Designing a minibinder for a Treponema MarR family regulator

How can a small protein cover a surface where oily side chains lie among charged and polar ones? It must shield the oily groups from water while leaving the polar groups either wet or suitably paired. That is the problem posed by this largely helical site on a MarR family DNA-binding transcriptional regulator from Treponema.

Target sequence: MKLLQEMATLSQLAVMQKEIFYERLKPVVKKYRMKKSEVILLFLLHLNPSLKTAKEICRISELKRGNVSILVEALTLRGFIRQETVLSDRRSRNLYLTDKANALIEEFEDEMEKMHNDMLAGISKEELELCTGVFKKISENVEKHSSKNKKNKSEEEGNSYNEESD

Starting binder, 68 residues long, with two helices facing the target: GKTLEEQLFDAIADFFRTLNEFRDAIEEEAERTGDEEAMRKKLPYALPLVSILKMDKIHELVQKLLKQ

Co-folded model of the target and the binder:
Amino acid sequence: MKLLQEMATLSQLAVMQKEIFYERLKPVVKKYRMKKSEVILLFLLHLNPSLKTAKEICRISELKRGNVSILVEALTLRGFIRQETVLSDRRSRNLYLTDKANALIEEFEDEMEKMHNDMLAGISKEELELCTGVFKKISENVEKHSSKNKKNKSEEEGNSYNEESD
Amino acid sequence: GKTLEEQLFDAIADFFRTLNEFRDAIEEEAERTGDEEAMRKKLPYALPLVSILKMDKIHELVQKLLKQ
């Protein structure tokens, strides 16, 4: 119960952070006459250089493939991205930011910096480093727990966890 | 099917896996290009962006578990 309450606090903070992020996104969205999801997709490509395809974007973003395809075509038509067919697999296309995206991304980064300064006011570098270390430890524990659940499920015949979802 | 608790742990694992993938990609690009300033500018945004992508599902599952 206590752990679930702490998780509820953290998840509520994440929802609040998302709301603030969307407020800071509005000037960019308005200036470029784009959807929030289009701006986020451009920033995903900027931030994570290993993301090249719609499939990878779907995996990361949990957006449906059809939704990602609509966003990609809209951004291509407006010249913010270009698409290259993968020679070894003509069903796949690599996505690249164009120079037209640079100004938008820079303005978005400026808004993100302002948001970070506001949200982190009064928090020391030591506190942020400690928080980062805590998240890393939680990640390791979650991975260990996930492996244990797979072993336990196969050995226990699934009796404890044999309940349907809602 | 999976319990709500199993779904929550899977969602948390996916959150941290995604965060690590973003951080690793940024750091690897900086190492490849030698551009540490680009890494310094990008790395702080990995957590906020991954949170925006992943935390709605975690929040929903936490709320369902709290109602039990």

Nothing here is measured in a lab: structures and outcomes alike are computed predictions. Each mutant of the binder is built on, and compared with, the best design so far, called the baseline.

1. Binder A25 only grazes the target loop from N48 to S50, while binder K42 rests against target H46 and L47 and hydrogen bonds to the H46 backbone. Do A25K and K42R together help or harm binding? Prediction: They harm it. K25 settles against target N48 and S50, but R42 keeps only its L47 contact. Crowding at the loop or the lost hydrogen bond could be responsible.

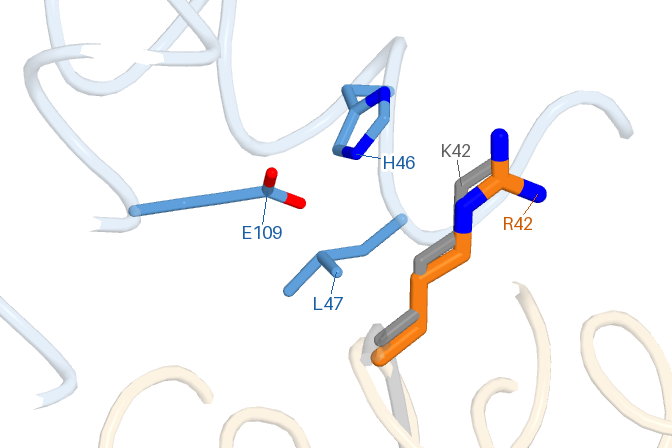
K42R beside target H46, L47 and E109, with the old side chain gray, the new one orange and target residues blue. Here and below, any dashes link polar atoms that lie close in one sampled model; the text follows the consensus of the predictions, so the two can differ.

2. Binder P44 brushes target H116, and binder K42 lies against target H46 and L47. What does pairing K42R with P44V do to binding? Prediction: Nothing notable. V44 reaches H116, and this time R42 keeps the hydrogen bond to the H46 backbone. Arginine thus seems tolerable here, which casts some suspicion on A25K in the previous mutant.

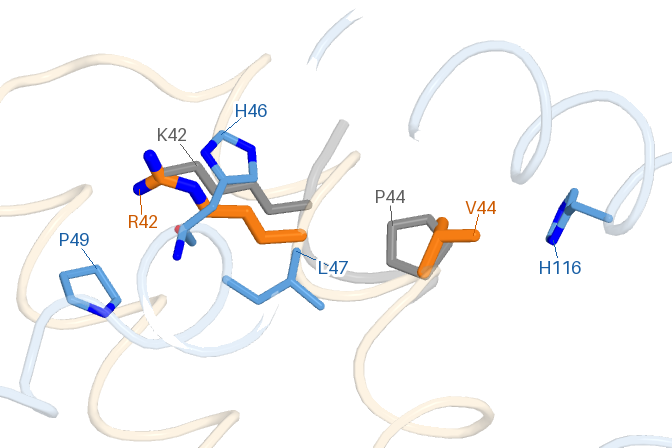
K42R and P44V with target H46, L47, P49 and H116.

3. Binder V62, late in the second helix, sits against target L4, M7 and A8. Would V62I be worth keeping? Prediction: Not especially; binding barely changes. Isoleucine meets the same residues, suggesting that valine already covers this nonpolar patch adequately.

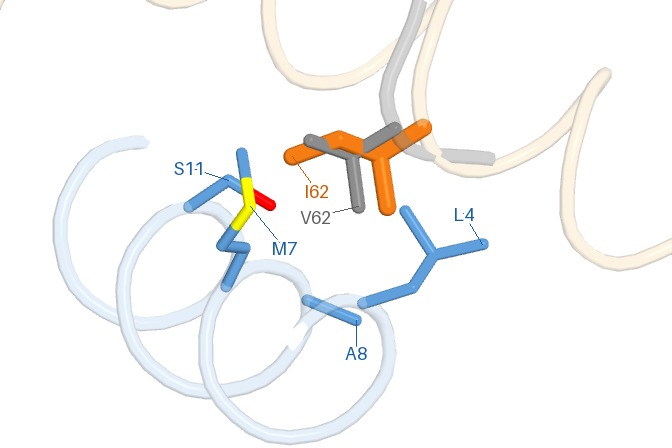
V62I with target L4, M7, A8 and S11.

4. Binder A13, in the first helix, has only a glancing contact with target V142. Does A13G raise affinity? Prediction: No, affinity is about the same. Glycine skims target V142 and E143. It usually destabilizes a helix, but no clear cost shows here.

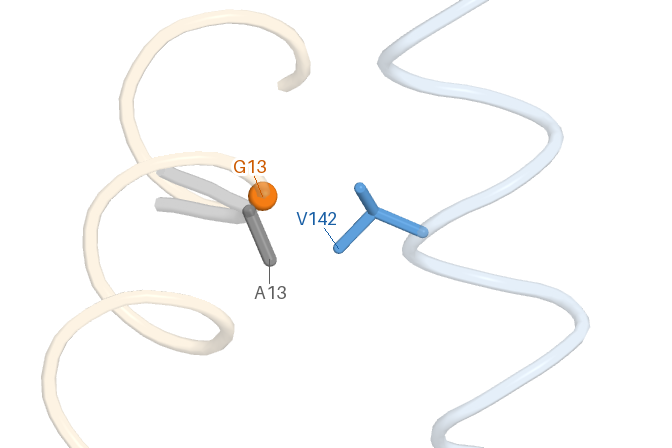
A13G beside target V142.

5. Binder I12 leans on target M7. Does I12L help or harm binding? Prediction: Neither, really. Leucine keeps the contact, perhaps because a flexible methionine can accommodate either of these equally sized hydrocarbon side chains.

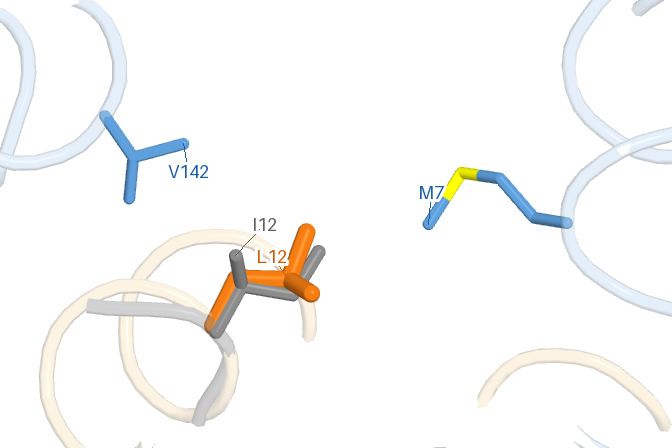
I12L with target M7 and V142.

6. Binder F22 nestles among target L44, L47, N48 and I60, and binder K42 hydrogen bonds to the target H46 backbone. What do F22Y and K42L do to binding? Prediction: They weaken it greatly. Y22 loses contact with L44, while L42 touches only L47 and cannot make the hydrogen bond. A hydroxyl may fit poorly in this oily hollow, but its effect cannot be separated from the loss of lysine.

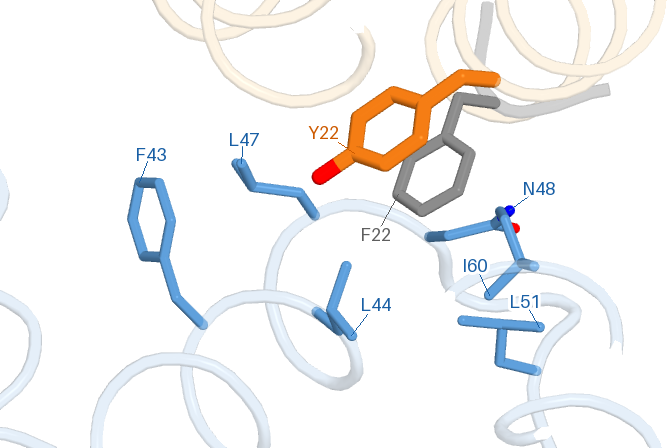
F22Y among target F43, L44, L47, N48, L51 and I60.

7. Binder D56 forms a salt bridge with target K18, and binder V62 covers target L4, M7 and A8. Would D56I with V62I be worth adopting? Prediction: Not especially; binding hardly moves. I56 gives up the charge pair but lies against target V15 and K18, while I62 keeps the same neighbours. Nonpolar contact may compensate for the salt bridge.

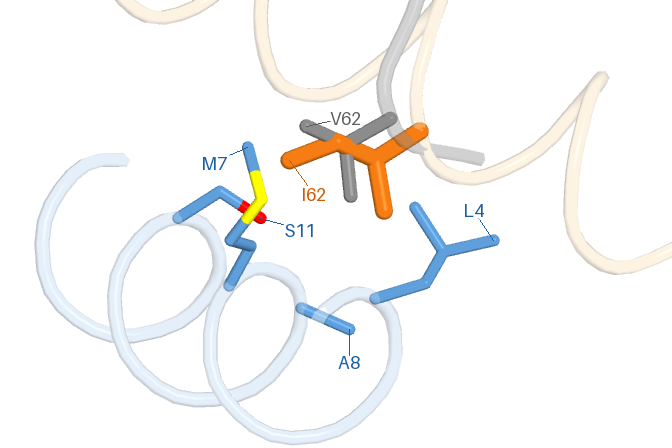
V62I beside target L4, M7, A8 and S11.

8. Binder K54 hydrogen bonds to the backbone of target R59 and I60 and pairs with target E62; binder A25 skirts the target loop at N48. Do A25L and K54S increase affinity? Prediction: No, they reduce it sharply. S54 retains only the bond to I60, and L25 presses against N48. Serine probably lacks the reach and charge to replace lysine. Bulk at position 25 may also hurt, as both mutants that enlarge it lose the hydrogen bond from binder position 42 to target H46.

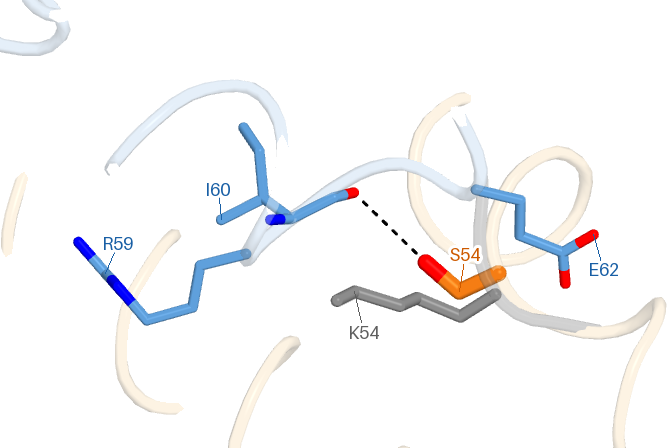
K54S with target R59, I60 and E62.

9. Binder I52 rests on target K18 and F21. Does I52A help or harm binding? Prediction: Neither, really, so the starting design remains the baseline. Alanine still touches F21, binder L49 now reaches that ring too, and binder P48 meets target M115. These neighbours may make up for the smaller side chain.

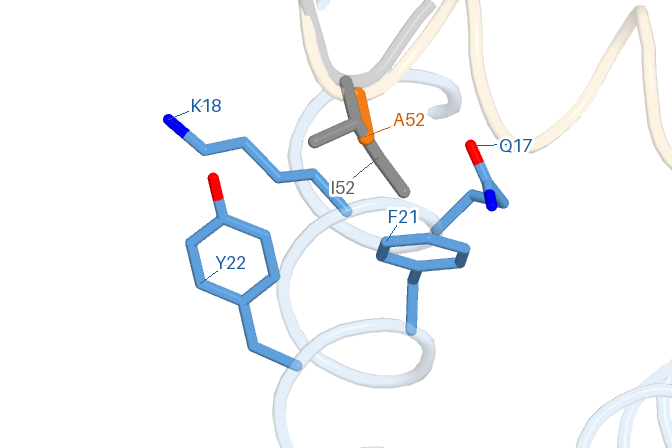
I52A with target Q17, K18, F21 and Y22.

10. Binder P48, in the second helix, scarcely reaches target Q17, M112 and H116. What does P48Y do to binding? Prediction: It strengthens binding, and this mutant becomes the baseline. Tyrosine fits against target Q17, F21, M115, H116 and M119 and hydrogen bonds to H116. Its ring probably fills underused space, where methionines and an aromatic suit the ring and histidine offers a polar partner. The gain comes even though binder K42 loses its bond to the target backbone.

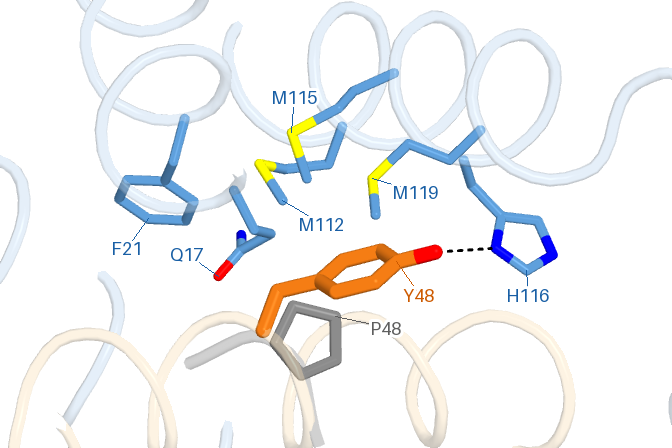
P48Y among target Q17, F21, M112, M115, H116 and M119.

11. Binder S51 lightly touches target Q17. Would S51T be worth keeping? Prediction: Not especially; binding stays about level. Threonine picks up target A14, while binder Y48 slips away from Q17, so one small contact may simply replace another.

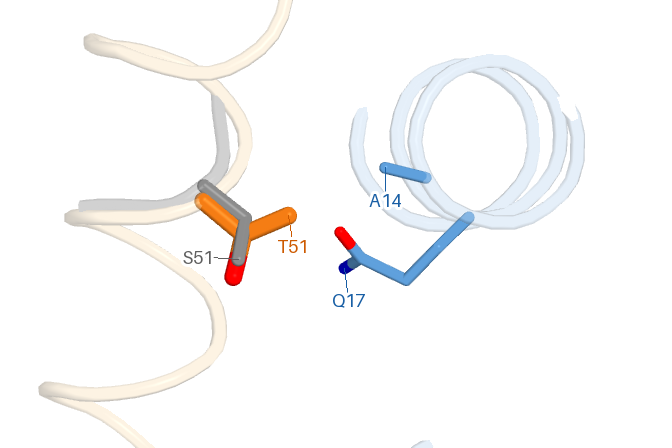
S51T with target A14 and Q17.

12. Binder F9 has no lasting target contact in this baseline, whereas binder L49 sits against target F43, L44 and L47. Do F9S and L49F bring a gain in affinity? Prediction: No, they reduce it. F49 adds target F21 and I40, but binder Y45 loses target F43, and binder K54 no longer lies against target I60. The larger ring may displace its neighbours, although serine could also weaken the first helix. Touching more residues need not mean fitting better.

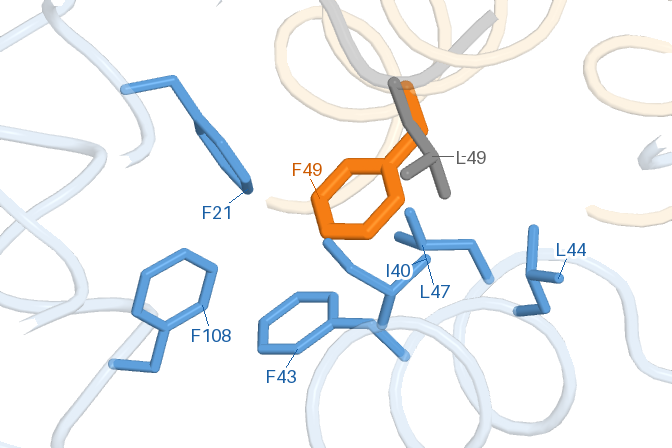
L49F among target F21, I40, F43, L44, L47 and F108.

13. Binder P44 now rests on target H116, and binder I52 on target K18, F21 and Y22. Do P44R and I52A help or harm binding? Prediction: They help, and both enter the baseline. R44 forms a salt bridge with target E113 and a hydrogen bond to H116, and binder Y45 gains a hydrogen bond to E113. A52 keeps K18 and F21. Since I52A alone is neutral on the earlier baseline, arginine's polar network is the likelier cause, though the smaller residue at 52 may matter more with Y48 present.

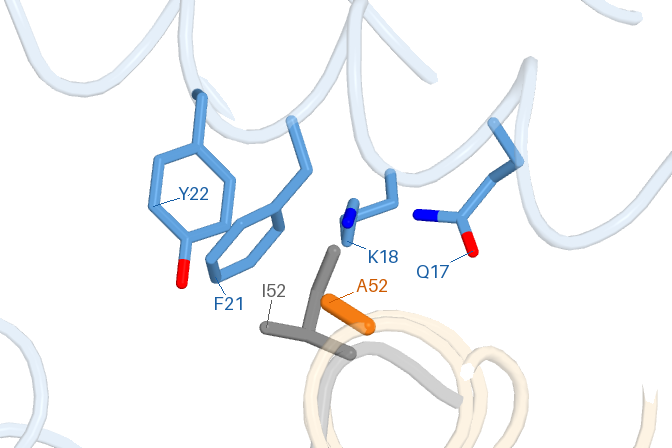
I52A beside target Q17, K18, F21 and Y22.

14. Binder F9 touches target H145 in the new baseline, and binder V62 still meets target L4, M7 and A8. What do F9K and V62I do to binding? Prediction: Nothing notable; it holds steady. K9 finds no stable partner, I62 keeps the same ones, and the first helix sheds some other contacts. The ring at position 9 appears dispensable, which points tentatively to L49F as the trouble in mutant 12.

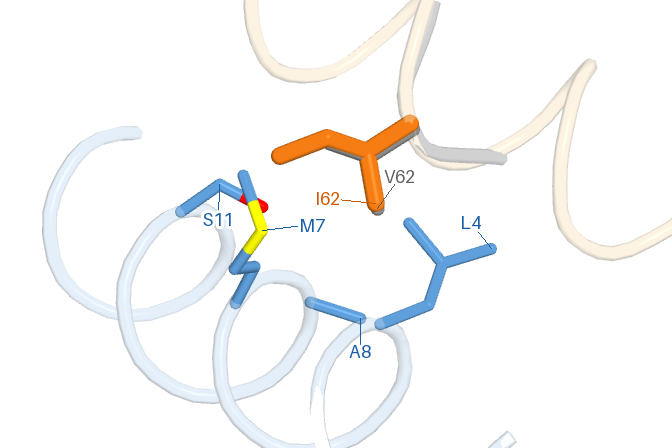
V62I near target L4, M7, A8 and S11.

15. Binder E36 makes no regular contact with the target, and binder Q63 just brushes target A8. Would E36I with Q63M be worth adopting? Prediction: Not especially; binding barely changes. I36 stays unengaged and M63 still only brushes A8. Added hydrophobicity presumably earns little without a surface to bury it against.

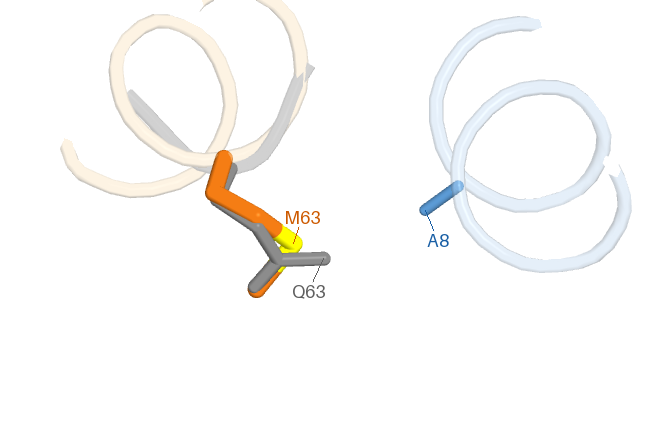
Q63M beside target A8.

16. Binder A38 has no consistent target partner, while binder V62 lies on target L4, M7 and A8. Do A38R and V62I raise affinity? Prediction: No, it is essentially unchanged. R38 makes a salt bridge with target E109, and I62 covers the same patch as valine. The new charge pair may be exposed enough for water to compete with it.

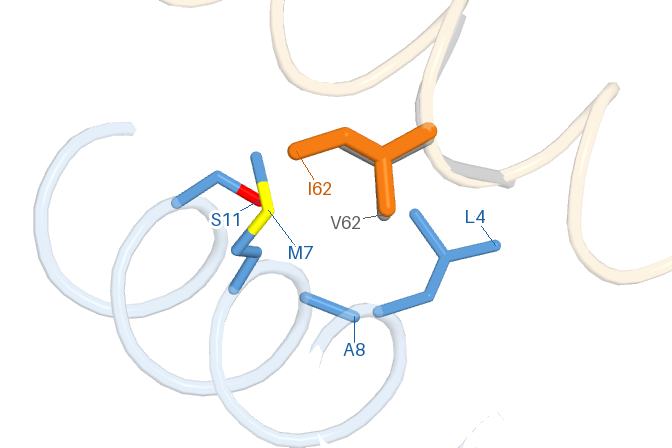
V62I alongside target L4, M7, A8 and S11.

17. Binder V62 remains against target L4, M7 and A8. Does V62I alone help or harm binding on this baseline? Prediction: Neither, really. Its partners stay the same, while binder L8 loses target M7 and binder F16 loses target I138 and V142. As before, the extra carbon seems to offer this patch nothing.

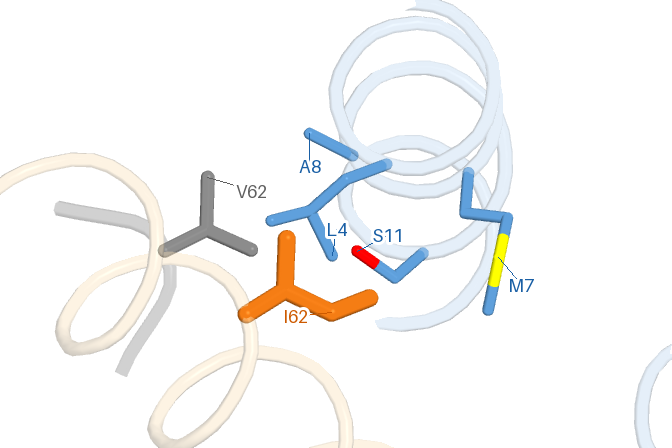
V62I shown with target L4, M7, A8 and S11.

18. Binder I26 now only grazes target L47, as binder Q63 does target A8. What do I26T and Q63I do to binding? Prediction: Very little, and neither is kept. T26 still grazes L47, and I63 has no steady partner. Both positions probably lie too near the edge of the interface for these changes to count.

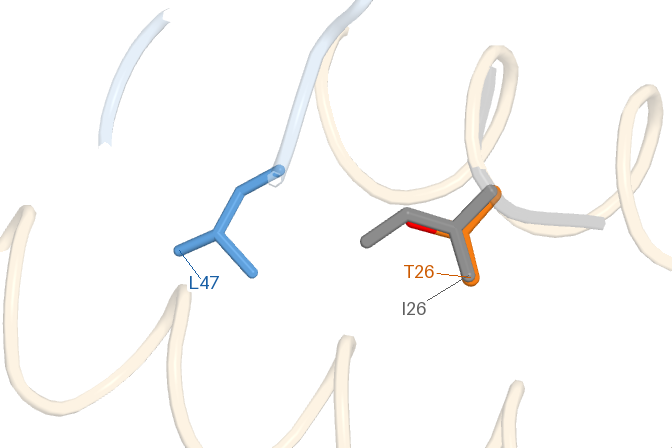
I26T beside target L47.

The best design overall is mutant 13, which carries P44R, P48Y and I52A. It is predicted to bind better than the starting design, and its interface is modelled with confidence.

Final sequence: GKTLEEQLFDAIADFFRTLNEFRDAIEEEAERTGDEEAMRKKLRYALYLVSALKMDKIHELVQKLLKQ

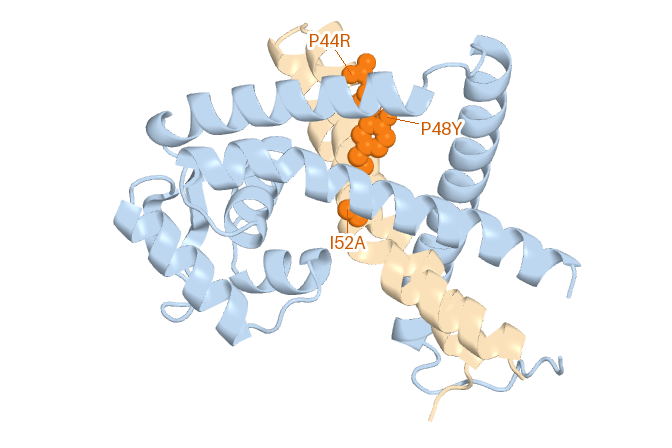
The whole final complex, with the target pale blue, the binder pale orange and the side chains that differ from the start as orange spheres.

What, then, does this target want from a binder? The predictions favor a snug nonpolar core bordered by well-placed polar groups. The clearest preference is for tyrosine at binder position 48, against target M115, H116 and M119. Arginine at binder position 44, bridging target E113 and H116, is favored in company with alanine at 52.

They also favor keeping binder F22 and L49 against target L44 and L47, and a long, positive side chain at binder position 54 to reach target E62 and the backbone of R59 and I60. These preferences come from paired mutations and are less certain. Binder F16, Y45 and H59 also carry much of the modelled interface, but no mutant tests them. At binder position 62, valine and isoleucine serve about equally.

The changes to be wary of are bulk at binder position 25, a hydroxyl on the ring at 22, leucine at 42, a larger ring at 49 and a short side chain at 54, each part of a pair predicted to weaken binding. Oily residues or an extra salt bridge at the margins bring no predicted gain. The predictions instead favor filling open space within the interface and pairing the polar groups around it.